Mutating a minibinder against a nucleotidyl transferase domain

The starting design is an 87-residue helical minibinder that rests its first and fourth helices against a polymerase nucleotidyl transferase domain-containing protein from the PVC group of bacteria. All structures and binding outcomes here are computational predictions, not measurements.

Target: MLENLPAPLLPHADALRQCLEAFDRVMPVQAVYLFGSYARGDARPDSDVDLCIVSEGAERQLEAAARLRHVMWDIWPRPSFTLVPIAPGRLAEKKSCGDHFFKTVLEEGIRLASKN

Starting design: MKEELKIKLQAAIDYLEKIESNGEPLSDKDIKLVIFLAKVVKENPEEVSKLGMYSLLPFVVDVMLDAYRKQNGSSGSVEEIVKEIEQ

Here is the predicted structure of the unmutated complex.
Amino acid sequence: MLENLPAPLLPHADALRQCLEAFDRVMPVQAVYLFGSYARGDARPDSDVDLCIVSEGAERQLEAAARLRHVMWDIWPRPSFTLVPIAPGRLAEKKSCGDHFFKTVLEEGIRLASKN
Amino acid sequence: MKEELKIKLQAAIDYLEKIESNGEPLSDKDIKLVIFLAKVVKENPEEVSKLGMYSLLPFVVDVMLDAYRKQNGSSGSVEEIVKEIEQ
């Protein structure tokens, strides 16, 4: 279920929902966080939509990102997405060690979707 | 000019994605590439953002640094890794 979508992304809600459904068909999607300029409220028209995809299927994070990009390649129109998949256990490790990148993701982050 | 840099950075990212996807160990050349990209992010954040790589490039660097640390049984900082490689 898609929640908390900022106003600039409302015109793309259906495309985003379709993408998230497509992602879930190729790997389990436990949560999705919006971060970056759209989460901060300073996005420009050419800004990527930055999405952190929490998934048990994202052990190889770069491979997982490529798989997710492939399943949404024909879902149009939409803005460009940057996908940052991460397994829940690894995200917990990043939280516990105070990782700068994922600390920023979680501090800025808007939870758009979750299971349960 | 800006397009040329973006193409080169994207090619480096694509290469590292293949290394990770194939489960290949990082060679000395590979980790030098990762360190170069880490320096690009640290020293040129506005330029990286203008290329649309504000989130992508740091993400790739983070993934590959973690892979290197696991491969070597290390928790070393970027600076410590640089010293090991440069010897």
């Amino acid at each position: 279920m898609l929640e908390n979508l900022p106003a600039p992304l409302l015109p793309h809600a259906d495309a985003l929902r379709q993408c998230l459904e497509a992602f879930d068909r190729v790997m389990p999607v436990q949560a999705v966080y919006l971060f970056g300029s759209y989460a901060r409220g300073d996005a420009r028209p050419d800004s990527d939509v930055d999405l952190c995809i929490v998934s048990e299927g994202a052990e190889r994070q770069l491979e997982a990102a490529a798989r997710l990009r492939h399943v949404m390649w024909d879902i149009w129109p939409r803005p460009s997405f940057t996908l940052v998949p991460i397994a829940p256990g690894r995200l917990a490790e990043k939280k516990s060690c105070g990782d700068h990148f994922f600390k920023t993701v979680l501090e800025e982050g808007i939870r758009l979707a979750s299971k349960n | 000019m800006k397009e040329e840099l973006k193409i080169k950075l994207q090619a480096a990212i694509d290469y590292l994605e293949k290394i990770e996807s194939n489960g290949e160990p990082l060679s000395d050349k590979d980790i030098k590439l990762v360190i170069f990209l880490a320096k690009v992010v640290k020293e040129n954040p506005e330029e990286v953002s203008k290329l649309g790589m504000y989130s992508l490039l740091p993400f790739v660097v983070d993934v590959m640094l973690d892979a290197y640390r696991k491969q070597n049984g290390s928790s070393g900082s970027v600076e410590e890794i640089v010293k090991e490689i440069e010897q």

Binder helix 1 meets the target's Arg60 to Glu63 stretch and forms a salt bridge with its Arg69. Helix 4 lies across the target's Leu62, Val84, Pro85 and Phe101, with Asp50 near one end and Arg90, Lys94 and Asp99 near the other. Each trial mutates the working design, the best binder so far, and is compared with it.

What does Ser21Asp do in helix 1? It ranks far lower, and no reliable binding pose emerges. Serine touches the target's Glu63 and hydrogen-bonds through its backbone to the target's Arg60. Aspartate may be repelled by that glutamate.

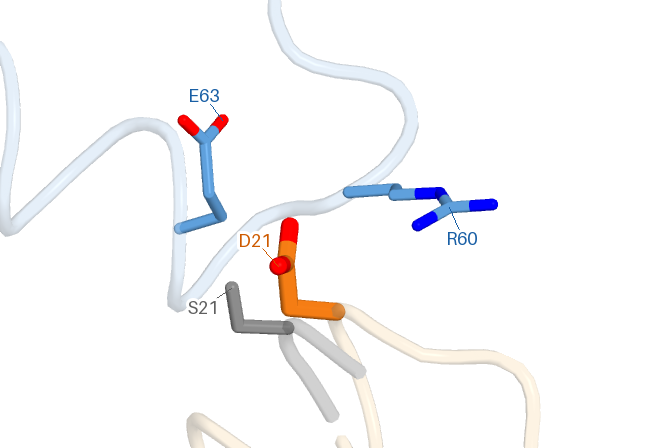
Ser21Asp near target Arg60 and Glu63, with the old side chain gray, the new one orange and target residues blue. The close-ups each come from a single predicted structure, whose polar contacts are dashed; only those that persist from model to model count as bonds in the text.

How does Val63Arg fare in helix 4? The predicted loss is large, leaving the binder's placement uncertain. Valine sits against the target's Gln61 and Leu62, a spot that probably suits a compact hydrocarbon better than a long, charged chain.

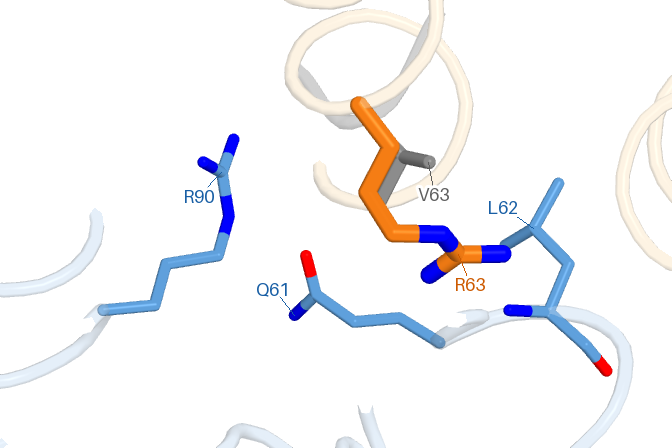
Val63Arg, overlaid on the earlier pose, with target Gln61, Leu62 and Arg90.

What about Ser21His? The ranking hardly moves, so serine stays. Histidine keeps the backbone hydrogen bond to the target's Arg60 but loses contact with its Glu63, while binder Arg69 comes near the like-charged target Lys94. Its tolerance suggests that charge, more than size, is aspartate's problem here.

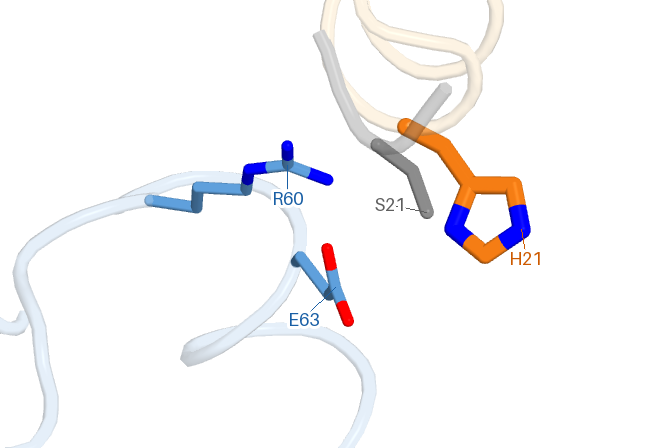
Ser21His beside target Arg60 and Glu63.

What follows from Leu56Arg/Val63Ile/Met64Val in helix 4? The combination ranks far lower and has no dependable pose. Originally Leu56 grazes the target's Thr82, Met64 grazes its Leu62, and Val63 rests on its Gln61 and Leu62. Added charge or altered packing could be responsible, but the three effects cannot be separated.

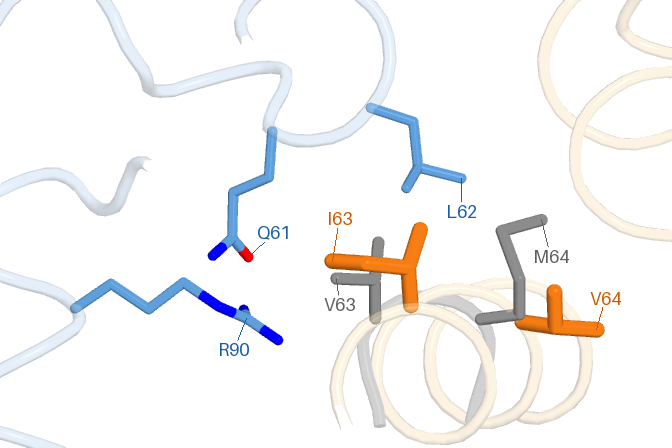
Val63Ile and Met64Val with target Gln61, Leu62 and Arg90.

How does Ser55Thr compare? It is predicted to improve binding and enters the working design. In helix 4, serine touches the target's Phe35 and hydrogen-bonds to its Asp50. Threonine keeps both interactions and also packs against the target's Asp50, Thr82 and Phe101. The extra methyl group seems to fill spare room without sacrificing the hydroxyl.

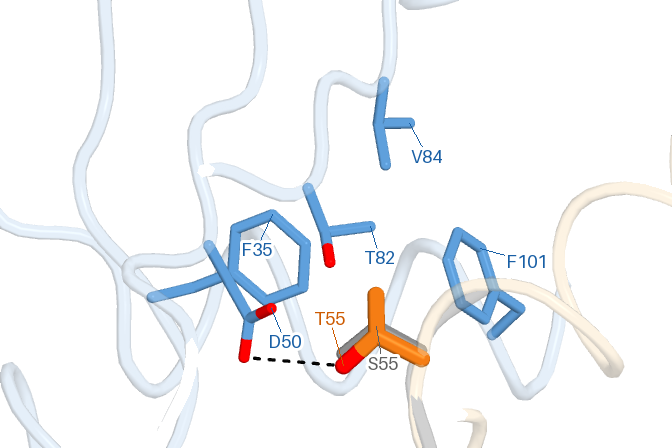
Ser55Thr among target Phe35, Asp50, Thr82, Val84 and Phe101.

What is the effect of Lys70Asn in helix 4? The prediction is essentially unchanged, and lysine remains. Lysine lies near the target's Arg90, another positive charge, whereas asparagine makes no lasting contact. That repulsion apparently costs little.

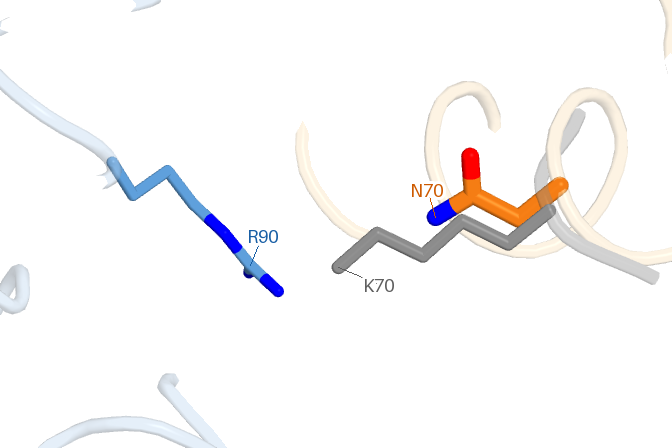
Lys70Asn with target Arg90.

Where does Val63Lys rank? Far lower, with no convincing pose. Like arginine, lysine replaces valine's nonpolar contact with the target's Gln61 and Leu62 by something long and positive. The target's nearby Arg90 may add to the mismatch.

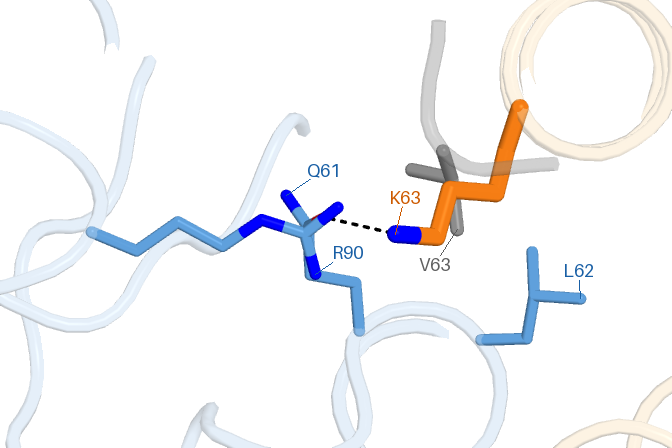
Val63Lys with target Gln61, Leu62 and Arg90.

What happens with Glu20Met in helix 1? It is predicted to impair binding severely, and the pose becomes unreliable. Glutamate lies against the target's Arg60 and Leu62 and hydrogen-bonds to the backbone of its Gln61, Leu62 and Glu63. Methionine has similar reach but no carboxylate, so it probably cannot hold that backbone.

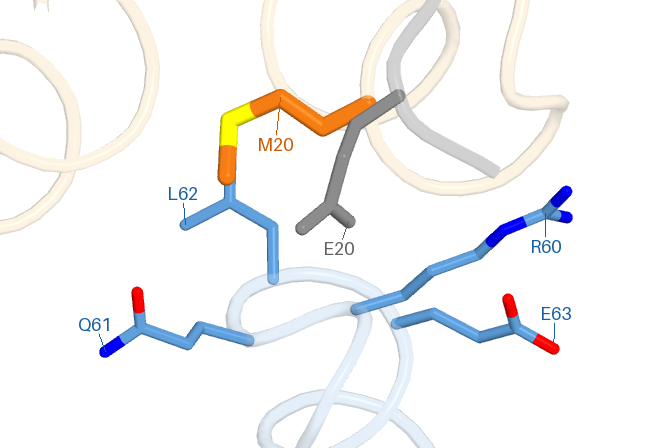
Glu20Met, overlaid on the earlier pose, with target Arg60, Gln61, Leu62 and Glu63.

What comes of Ser21Lys/Phe59Trp/Asp62Glu? The set ranks lower. Lys21 keeps serine's contacts. In helix 4, Trp59 retains phenylalanine's contacts with the target's Gln61, Leu62, Val84, Pro85 and Phe101 and adds its Ala65. Glu62 loses aspartate's salt bridge to the target's Lys94 yet stays near its negative Asp99. That trade could explain the loss, though no mutation is isolated.

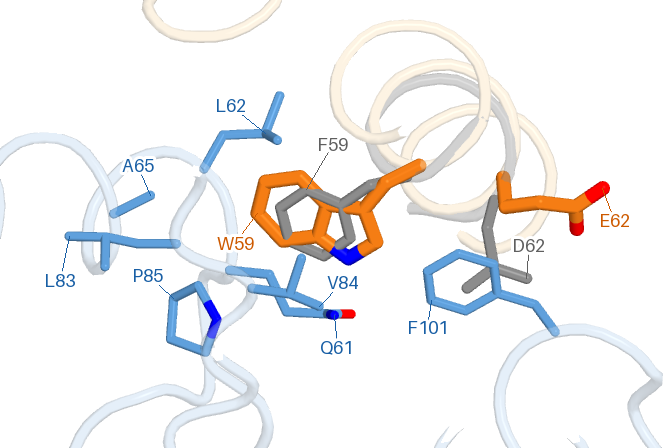
Phe59Trp and Asp62Glu, with target residues including Leu62, Ala65, Val84 and Phe101.

And Asp62Asn? This brings a predicted gain and is carried forward. Aspartate pairs with the target's Lys94 at the price of sitting near its Asp99. Neutral asparagine hydrogen-bonds to both and packs against the target's Phe102. An amide can both donate and accept hydrogen bonds, which plausibly suits a site between opposite charges.

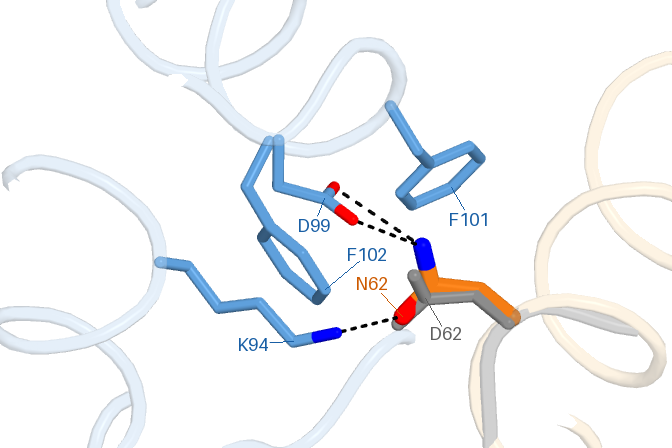
Asp62Asn among target Lys94, Asp99, Phe101 and Phe102.

What does Lys32Arg bring in helix 2? It ranks about level and is not kept. Both side chains are positive, and neither makes sustained contact with the target.

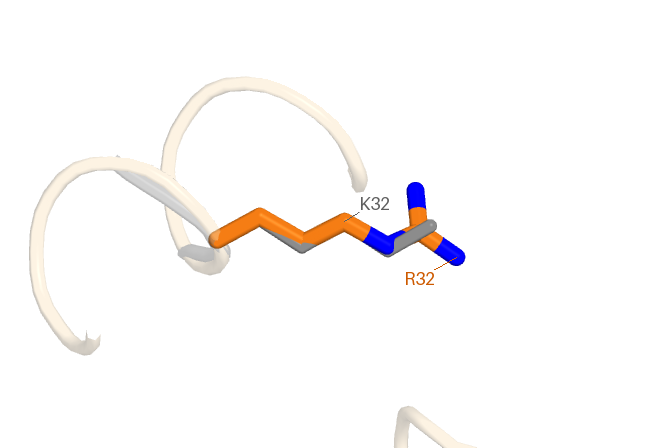
Lys32Arg, with no target residue close enough to draw.

How does Pro58Gln fare in helix 4? Predicted binding is much the same, so proline stays. Both residues lean on the target's Phe101, suggesting that this contact does not require proline's ring.

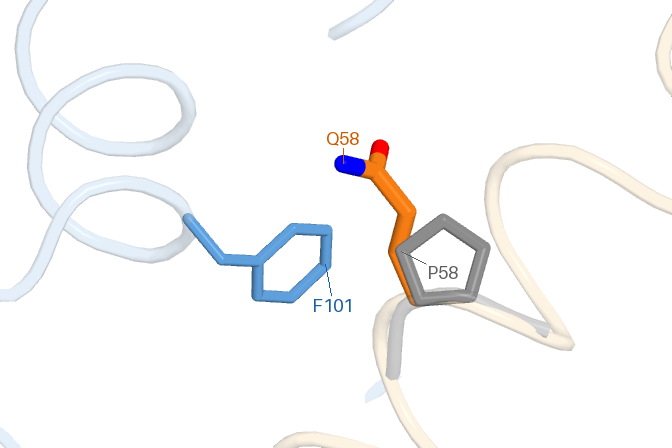
Pro58Gln beside target Phe101.

What results from Glu20Gln/Val63Phe/Asp66Glu? A large predicted loss, with no trustworthy pose. Gln20 removes the charge from the group that grips the target's backbone, Phe63 adds bulk where valine meets the target's Gln61 and Leu62, and Glu66 lengthens a helix 4 residue that forms a salt bridge with its Lys94. Any of these might contribute.

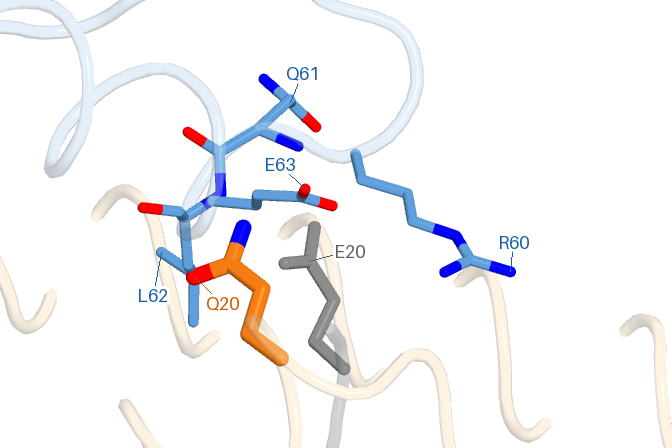
Glu20Gln, overlaid on the earlier pose, with target Arg60, Gln61, Leu62 and Glu63.

What about Tyr15His? The ranking holds roughly steady, and tyrosine is retained. Although this position is in helix 1, neither ring engages the target consistently.

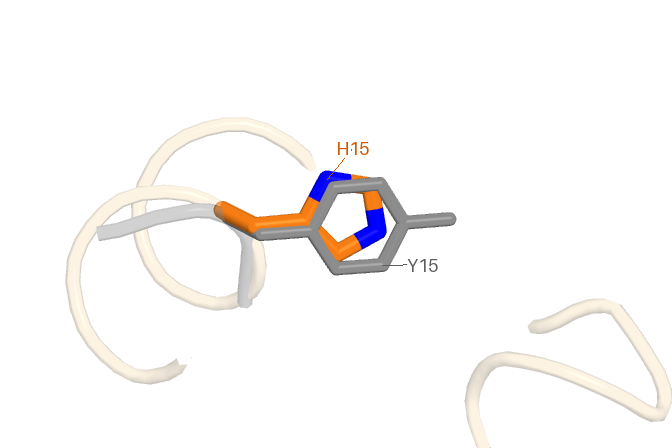
Tyr15His, with no target residue near enough to show.

Where does Ile35Ala/Lys70Glu/Val78Gln rank? Higher, and all three mutations join the working design. Position 35 in helix 2 and position 78 in helix 5 have no stable target contact before or after. Lys70 has none at this stage either, while Glu70 just brushes the target's Arg90. Opposite charges may help, but so faint a contact explains little, and no single mutation can be credited.

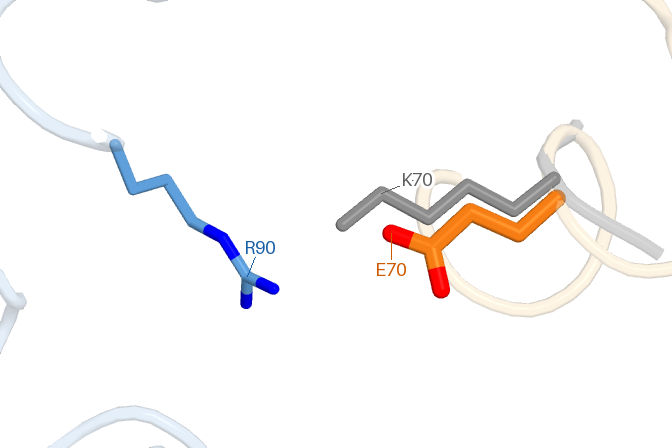
Lys70Glu with target Arg90.

What does Ser77Thr do in a binder loop? There is no appreciable predicted change, so serine stays. Neither residue holds a target contact. Elsewhere, binder Phe59 loses a contact it has picked up with the target's Phe102, at no evident cost.

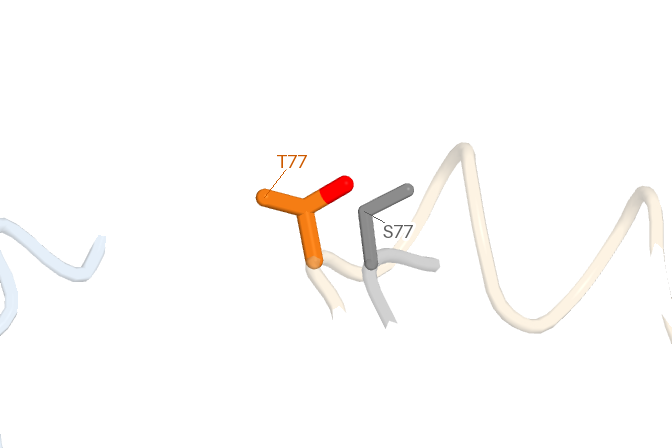
Ser77Thr, with no target residue within drawing range.

How does Phe59Val/Val60Leu/Asn62Ser compare? It ranks far lower and yields no credible pose. Val59 removes the ring that spans the target's hydrophobic patch, Leu60 enlarges a helix 4 residue resting on the target's Leu62, and Ser62 may be too short to link its Lys94 and Asp99. Lost packing is a plausible cause, but the blame cannot be divided.

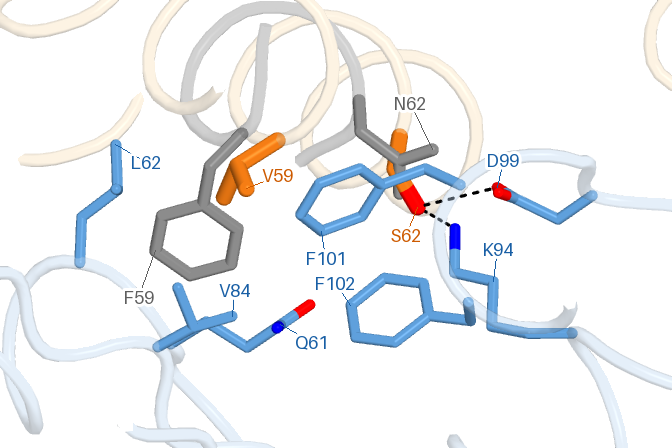
Phe59Val and Asn62Ser, with target residues including Leu62, Val84, Lys94, Asp99 and Phe101.

What is the effect of Glu79Asp in helix 5? The two designs rank about equally, and glutamate remains. The side chain shortens but keeps its charge, and neither version has a persistent target contact.

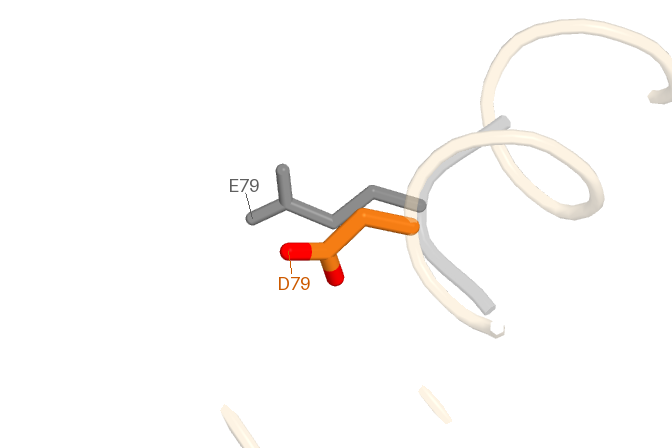
Glu79Asp, with no target residue close enough to appear.

Which design is best overall? The one carrying Ile35Ala/Ser55Thr/Asp62Asn/Lys70Glu/Val78Gln, which ranks far higher than the start and has a confidently predicted interface.

Final design: MKEELKIKLQAAIDYLEKIESNGEPLSDKDIKLVAFLAKVVKENPEEVSKLGMYTLLPFVVNVMLDAYREQNGSSGSQEEIVKEIEQ

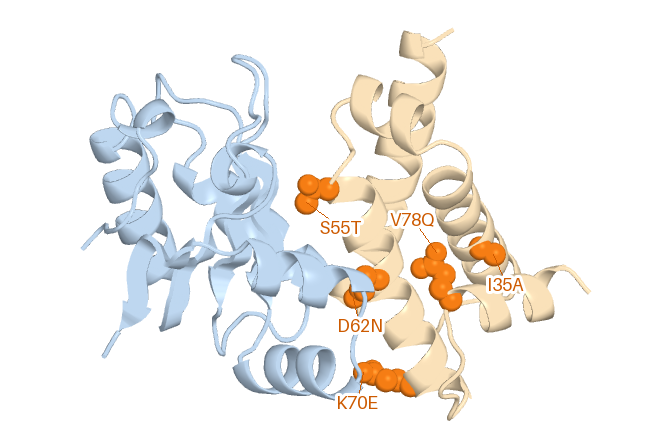
The final complex, with the target pale blue, the binder pale orange and side chains that differ from the start as orange spheres.

What does this target want from a binder? On helix 1, the predictions favor glutamate at 20 to hold the backbone of the target's Gln61 to Glu63. Glu17, never varied, pairs with the target's Arg69. On helix 4, they favor threonine at 55 for packing and a hydrogen bond to the target's Asp50, a neutral amide at 62 between its Lys94 and Asp99, and compact valine at 63 against its Leu62. Binder Phe59 and Val60 supply hydrophobic contact and Asp66 a salt bridge, though these are changed only in combinations.

The predictions argue against aspartate at binder position 21, methionine at 20 and long positive side chains at 63. Binder position 58 tolerates glutamine, and the single mutations away from the interface make little difference.